# Designing a minibinder against YgaV

Our target was the HTH-type transcriptional regulator YgaV from Escherichia coli.

Target sequence: MTELAQLQASAEQAAALLKAMSHPKRLLILCMLSGSPGTSAGELTRITGLSASATSQHLARMRDEGLIDSQRDAQRILYSIKNEAVNAIIATLKNVYCP

Starting minibinder: SDAGLTPREREERQERQAIAWLRLMIEFEAELAREGKRLRRRRERGEITEEEFEREFREWVEKNLRRFMRLMREAGVPEKLVRAFERLIRKLMS

Predicted complex (target, then binder):
């Protein structure tokens, strides 16, 4: 198993990650979580401008796909970025658009 | 240029640029995976050597990296993002 086989596996993982992130509202959520780990679903709903149910669907999918984690804090759920590659991609976008 | 755009129009343009960048990287990764598979099969059949496999794959990557960087620029992706893509791919090839 060579560096080339490792590159192919990384490419498939990278493609899956990028595909999971490739939605305007998911990018907004990830930008908020990058700056404010532990943000509630209610706050994320306000940020996205979507319905609470649509936001929850994105959050569930993003959690299932390994982009974010959730933690219960009393009567609310707080979200944070799980995957460090996600943080790196978001930092790159912020550096370009918010220098 | 962003001249004459409202704040909302500027935000929408930036969003489109970010999505285009991500989607072109996805397409590149898909093409990369397909080419790697094609060359691996030829090596497994004895049609090319390990050295030929590595050379042909690296040549393919260099050619298509330049092509996808051009596609990103044509789609309006900012140069900093185009260069970030280049750095990512070159790091993977090192």
């Amino acid at each position: 198993m060579t560096e080339l086989a490792q590159l192919q596996a990384s490419a498939e993982q990278a493609a899956a990650l990028l595909k999971a992130m490739s939605h305007p509202k998911r990018l907004l959520i990830l930008c908020m979580l990058s700056g404010s780990p532990g943000t509630s679903a209610g706050e994320l709903t306000r940020i996205t401008g979507l319905s609470a149910s649509a936001t929850s669907q994105h959050l569930a999918r993003m959690r299932d796909e390994g982009l974010i984690d959730s933690q219960r804090d009393a009567q609310r759920i707080l979200y944070s970025i799980k995957n460090e590659a996600v943080n790196a991609i978001i930092a790159t976008l912020k550096n370009v658009y918010c220098p | 240029s962003d001249a004459g755009l409202t704040p909302r129009e500027r935000e929408e343009r930036q969003e489109r640029q970010a999505i285009a960048w991500l989607r072109l990287m996805i397409e590149f990764e898909a093409e990369l995976a397909r080419e790697g598979k094609r060359l691996r099969r030829r090596r497994e059949r004895g049609e090319i050597t390990e050295e030929e496999f590595e050379r042909e794959f690296r040549e393919w990557v260099e050619k298509n990296l330049r092509r996808f960087m051009r596609l990103m620029r044509e789609a309006g992706v900012p140069e900093k993002l185009v260069r970030a893509f280049e750095r990512l791919i070159r790091k993977l090839m090192s």

Every complex here was modelled and every binding outcome predicted from those models, with nothing measured.

## The middle of the binder's first helix

We began with p.Ala18Asp + p.Met25Ala, which was predicted to bind far worse than the start. Binder Ala18 had rested against target Leu93, and binder Met25 against target Leu18. The variant could not be placed reliably on the target. Putting a charge beside one leucine and withdrawing a nonpolar side chain from another may both have hurt. The start remained the working design.

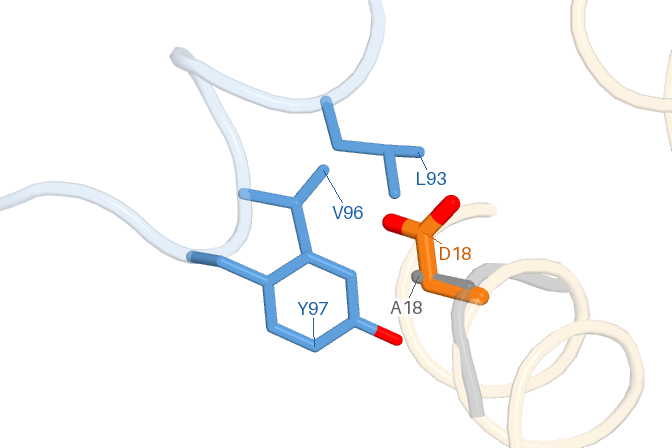
The p.Ala18Asp edit with target Leu93, Val96 and Tyr97 in blue, the old side chain in gray and the new in orange, and the old binder overlaid on the new pose. The close-ups each come from a single predicted structure, whose polar contacts are dashed; the text goes by what most predictions agree on, which may be fewer bonds.

With p.Ile19Gln, predicted affinity increased greatly. The isoleucine had lain against target Ser22, His23, Pro24 and Leu27, whereas glutamine hydrogen-bonded to the backbone of Ser22. That backbone plausibly suited a polar partner. We carried this edit forward.

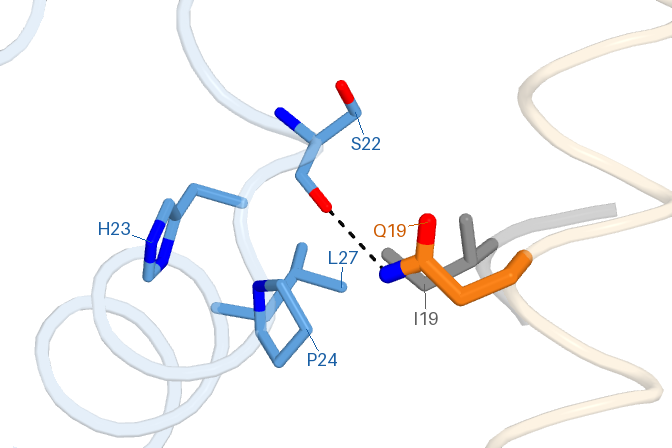
The p.Ile19Gln edit beside target Ser22, His23, Pro24 and Leu27.

Next, p.Ile26Ala + p.Glu29Phe was far superior by the score and joined the working design. Binder Ala26 kept contact with target Leu18 and Lys19 and added Ala15. Binder Phe29 covered target Ala11, Ala14 and Ala15, as glutamate had, and also reached Leu18. An aromatic ring probably suited this nonpolar patch better than a charge, though the trial did not separate the edits.

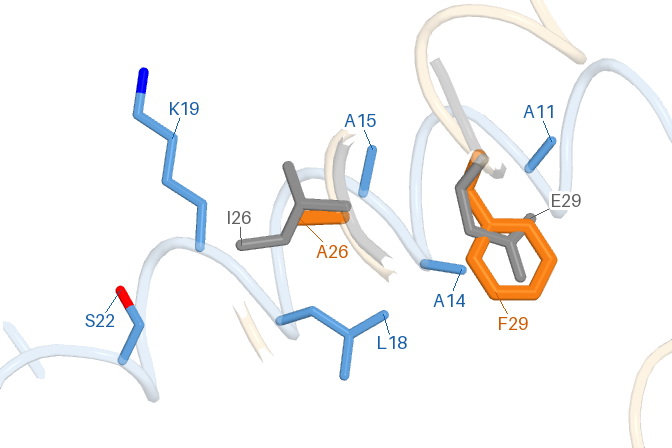
The p.Ile26Ala + p.Glu29Phe edits facing target Ala11, Ala14, Ala15, Leu18 and Lys19.

## The two ends of the interface

The pair p.Pro78Leu + p.Leu81Arg was predicted to be strongly deleterious and was dropped. The binder's loop proline had touched target Val96 and Tyr97, but leucine found no lasting partner. Binder Arg81 traded packing against target Leu93, Val96 and Tyr97 for a hydrogen bond to the Val96 backbone, apparently poor compensation.

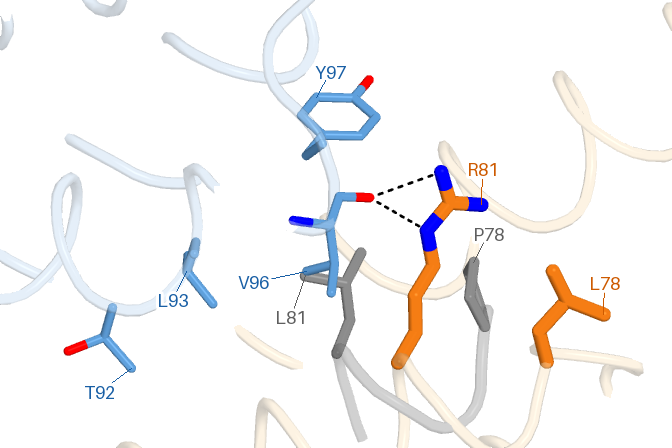
The p.Pro78Leu + p.Leu81Arg edits near target Leu93, Val96 and Tyr97.

The edit p.Arg40Gln was predicted to be neutral and was not kept. Arginine had hydrogen-bonded to target Gln8, while glutamine only grazed Met1 and Gln8, suggesting that this bond contributed little.

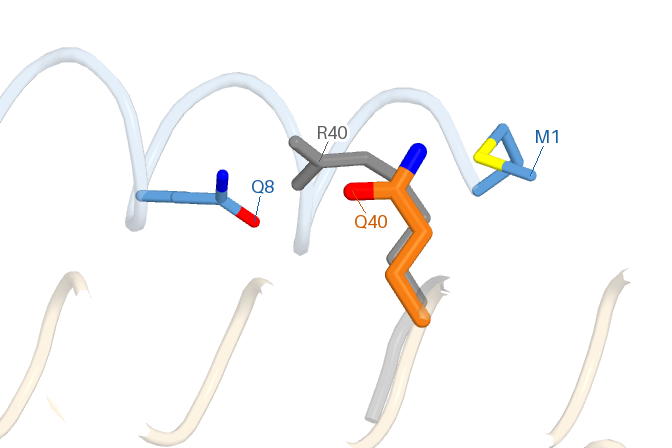
The p.Arg40Gln edit with target Met1 and Gln8.

Predicted affinity decreased sharply with p.Gln14Arg + p.Trp21Phe + p.Ala33His, so the working design stood. Binder position 14 moved from target Tyr97 to Val96, and the smaller ring at 21 lost target Thr92. Binder His33 made hydrogen bonds with target Gln8, while binder Gln17 lost its bond to target Tyr97. New hydrogen bonds thus guaranteed nothing, though no single edit could be blamed.

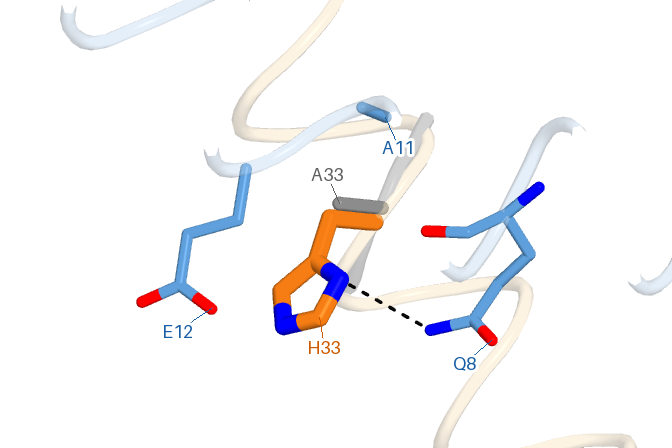
The p.Ala33His edit beside target Gln8, Ala11 and Glu12.

With p.Arg43Leu, predicted affinity was essentially unchanged. Leucine settled against target Met1, which arginine had only brushed, but covering the tip of the chain seemed to offer little. We left it out.

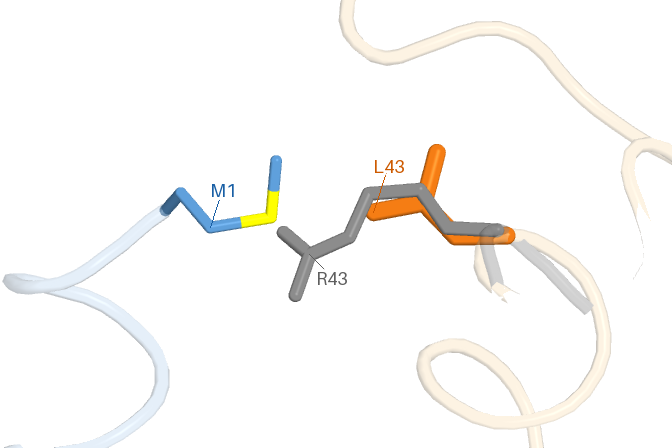
The p.Arg43Leu edit next to target Met1.

## Along the target from Gln8 to Ser22

The combination p.Gln19His + p.Gly36Gln + p.Lys80Ile was predicted to bind worse and was set aside. Binder His19 kept the bond to the target's Ser22 backbone and bonded further with that serine, but left Pro24. Binder Gln36 leaned on target Gln8, and binder Ile80 still met target Val96. Elsewhere, binder Leu22 lost target Ser22 and binder Pro78 lost target Val96, and such losses may have outweighed the gains.

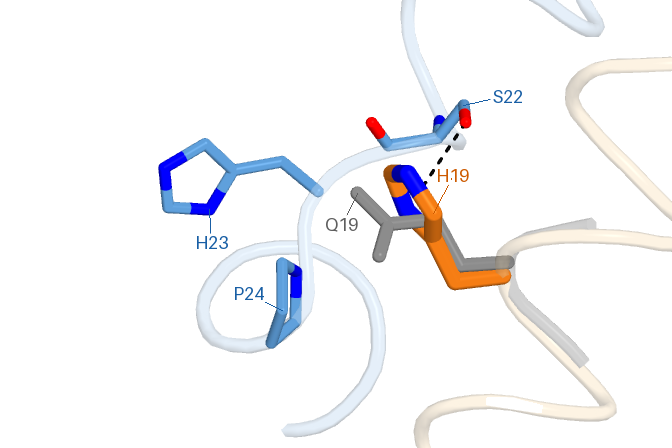
The p.Gln19His edit with target Ser22, His23 and Pro24.

Then p.Trp21Phe + p.Arg23Ile + p.Ala30Val came out about level by the score and was not adopted. Binder Phe21 held target Leu93 without Thr92, binder Ile23 drew back from target Ser22, and binder Val30 only skimmed target Ala15 and Lys19. A smaller aromatic at 21 therefore looked tolerable, at least in this company.

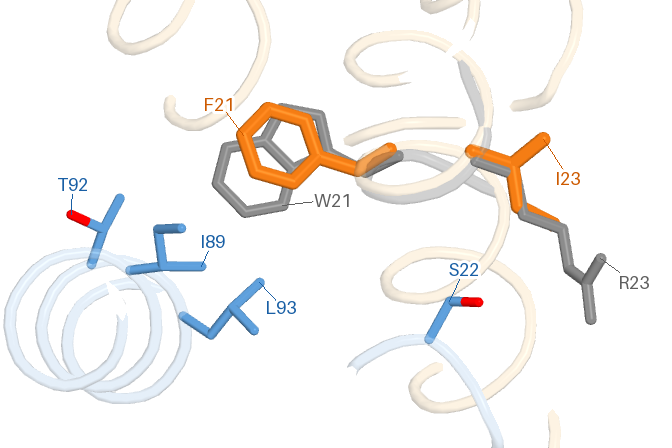
The p.Trp21Phe + p.Arg23Ile edits with target Ser22, Ile89, Thr92 and Leu93.

For p.Ala26Thr + p.Ala33Thr + p.Lys37Gln, predicted affinity decreased, and we kept none of the edits. Binder Thr26 bonded to the backbone of target Lys19 but lost Leu18. Likewise, binder Thr33 bonded to the backbone of target Glu12 but lost Ala11. Binder position 37 went from marginal contact to none that persisted. Branched, polar threonines may have fitted this surface less snugly than alanines.

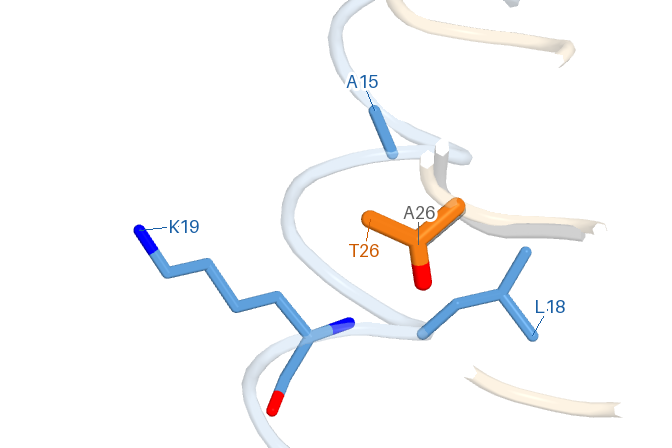
The p.Ala26Thr edit facing target Ala15, Leu18 and Lys19.

The set p.Gln14Arg + p.Arg23Ile + p.Lys37Glu was predicted to bind slightly better and entered the working design. Binder Arg14 lay against target Tyr97, as glutamine had. Binder Ile23 loosened the contact with target Ser22, binder Glu37 stayed at the fringe of target Gln8, and binder Arg40 lost its bond to that glutamine. These contacts did not explain the small gain.

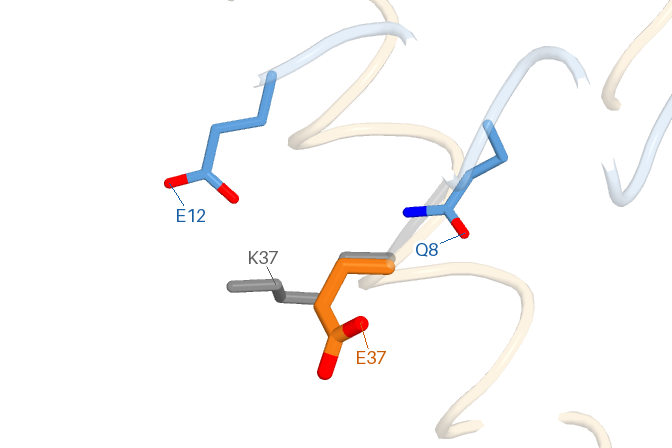
The p.Lys37Glu edit near target Gln8 and Glu12.

## Around target Leu18 and Tyr97

The single edit p.Leu22Met was inferior by the score, so leucine stayed. Methionine retained the contacts with target Met21, Ser22 and Leu27 and added Leu18, while binder Ala26 lost target Lys19. Perhaps the longer, more flexible chain disturbed the neighbouring fit.

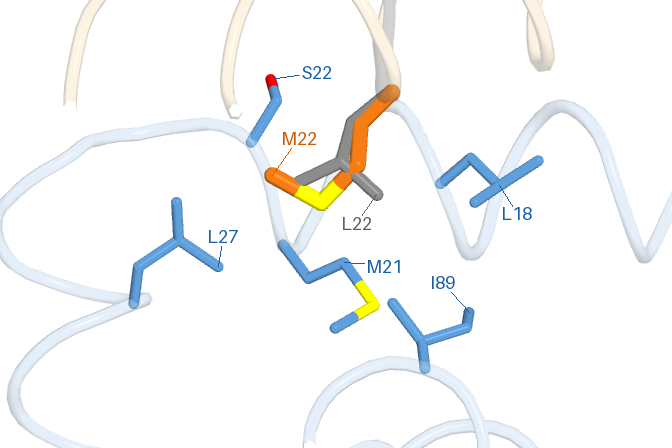
The p.Leu22Met edit among target Leu18, Met21, Ser22 and Leu27.

With p.Met25Lys + p.Leu81Lys, the design was predicted to bind far worse and was discarded. Binder Met25 had covered target Leu18, and binder Leu81 had covered target Leu93, Val96 and Tyr97. With lysines, no trustworthy arrangement of the complex emerged, presumably because burying charges against nonpolar surfaces is costly.

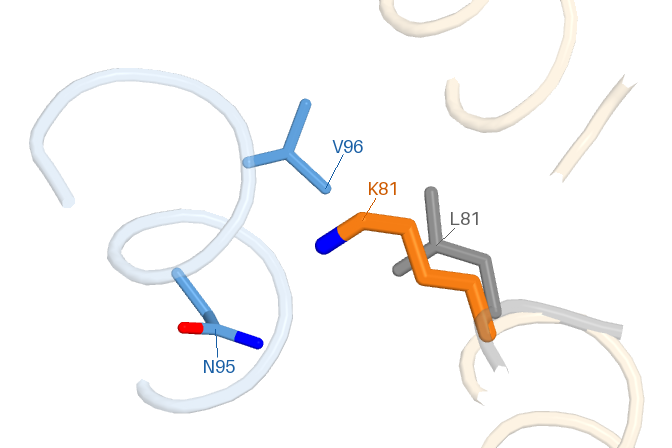
The p.Leu81Lys edit near target Asn95 and Val96, with the old binder overlaid on the new pose.

The edit p.Arg14Tyr was probably inferior by the score and was not retained. Both side chains rested on target Tyr97. Elsewhere, binder Ala26 lost target Ala15 while binder Trp21 gained target Ile89, a mixed picture that offered no clear reason.

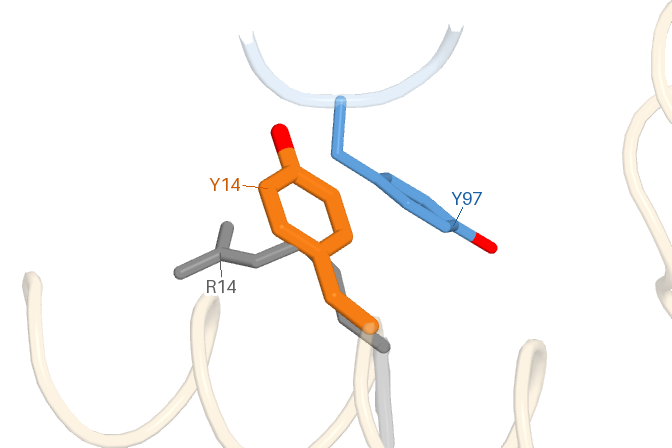
The p.Arg14Tyr edit beside target Tyr97.

Predicted affinity decreased steeply with p.Leu32His + p.Lys80Thr + p.Leu81Val, leaving the working design unchanged. Binder His32 kept target Leu7 and added Ala11, but binder Thr80 scarcely reached target Val96. Binder Val81 held target Val96 while losing Leu93 and Tyr97. Valine may have been too short to span the patch, although the other edits could have contributed.

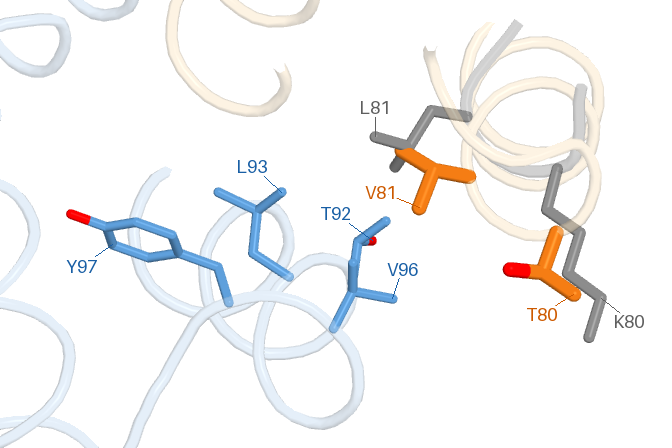
The p.Lys80Thr + p.Leu81Val edits with target Leu93, Val96 and Tyr97.

The combination p.Arg14Phe + p.Ala26Ile + p.Glu50His was predicted to be strongly deleterious and was dropped. Binder Phe14 stayed on target Tyr97, and binder His50 made fuller contact with target Met1. Isoleucine, back at binder position 26, again missed target Ala15. Together with the earlier trials, this suggested a preference for a small residue there, though position 26 was never edited alone.

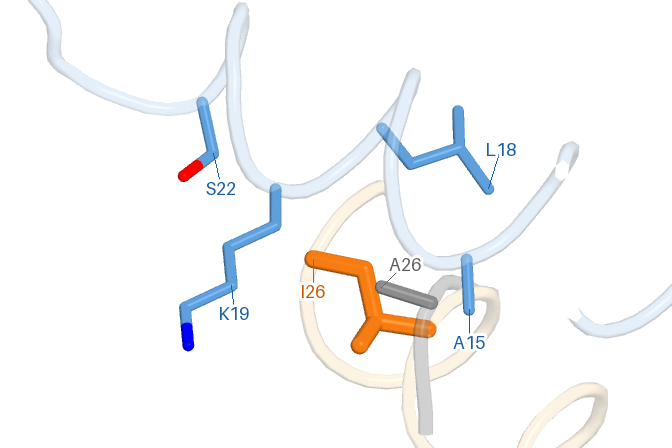
The p.Ala26Ile edit facing target Ala15, Leu18, Lys19 and Ser22.

The pair p.Gln17Val + p.Met25Trp was far inferior by the score and was not kept. Valine could not supply glutamine's hydrogen bond to target Tyr97. Binder Trp25 reached target Ile89 as well as Leu18, but binder Ala26 lost target Leu18 and Lys19, as though the bulky ring had propped the helices apart.

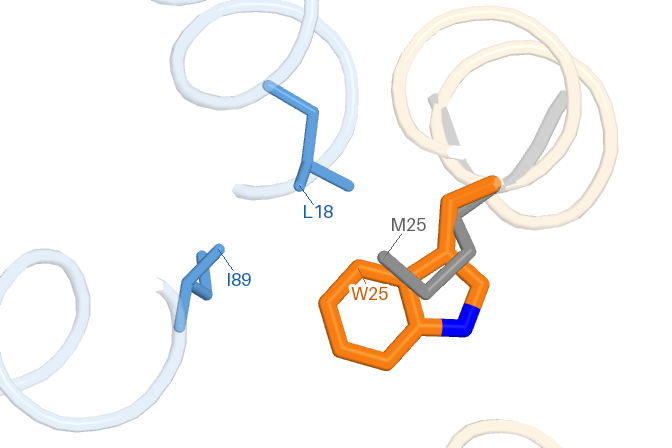
The p.Met25Trp edit against target Leu18 and Ile89.

## The whole interface

The best design carried p.Gln14Arg + p.Ile19Gln + p.Arg23Ile + p.Ile26Ala + p.Glu29Phe + p.Lys37Glu. It was predicted to bind far better than the start, with a confidently modelled interface.

Its sequence: SDAGLTPREREERRERQAQAWLILMAEFFAELAREGERLRRRRERGEITEEEFEREFREWVEKNLRRFMRLMREAGVPEKLVRAFERLIRKLMS

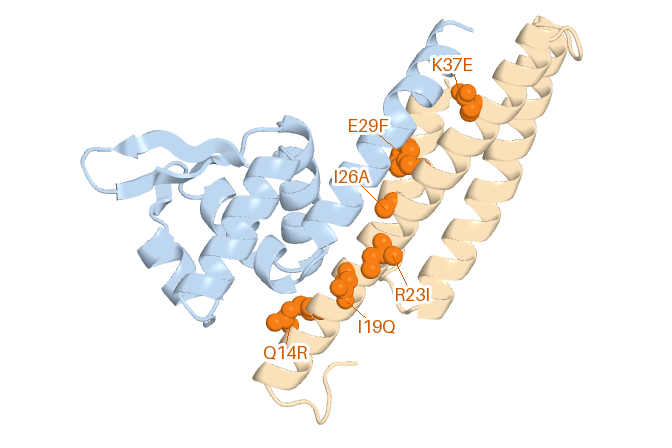
The final complex, with the target in pale blue, the binder in pale orange and side chains that differ from the start as orange spheres.

So what did YgaV want from a binder? The predictions favored a closely fitted nonpolar face on the binder's first helix: phenylalanine at 29 over target Ala11, Ala14, Ala15 and Leu18, a small alanine at 26, methionine at 25 against target Leu18, and leucine at 22 against target Met21, Ser22 and Leu27. Beside that face they favored a polar glutamine at binder position 19, near target Ser22, the only gain traced to a single edit.

At target Leu93, Val96 and Tyr97, the favored designs kept the binder's nonpolar Ala18, Pro78 and Leu81, an aromatic at 21, and the hydrogen bond from Gln17. Single edits at binder positions 40 and 43 made little predicted difference.

The predictions argued against charges at binder positions 18, 25 and 81, extra bulk at 25, 26 and 33, and a shorter side chain at 81, although each of those warnings came from combined edits. Overall, they favored preserving the nonpolar fit over adding contacts or hydrogen bonds at its expense.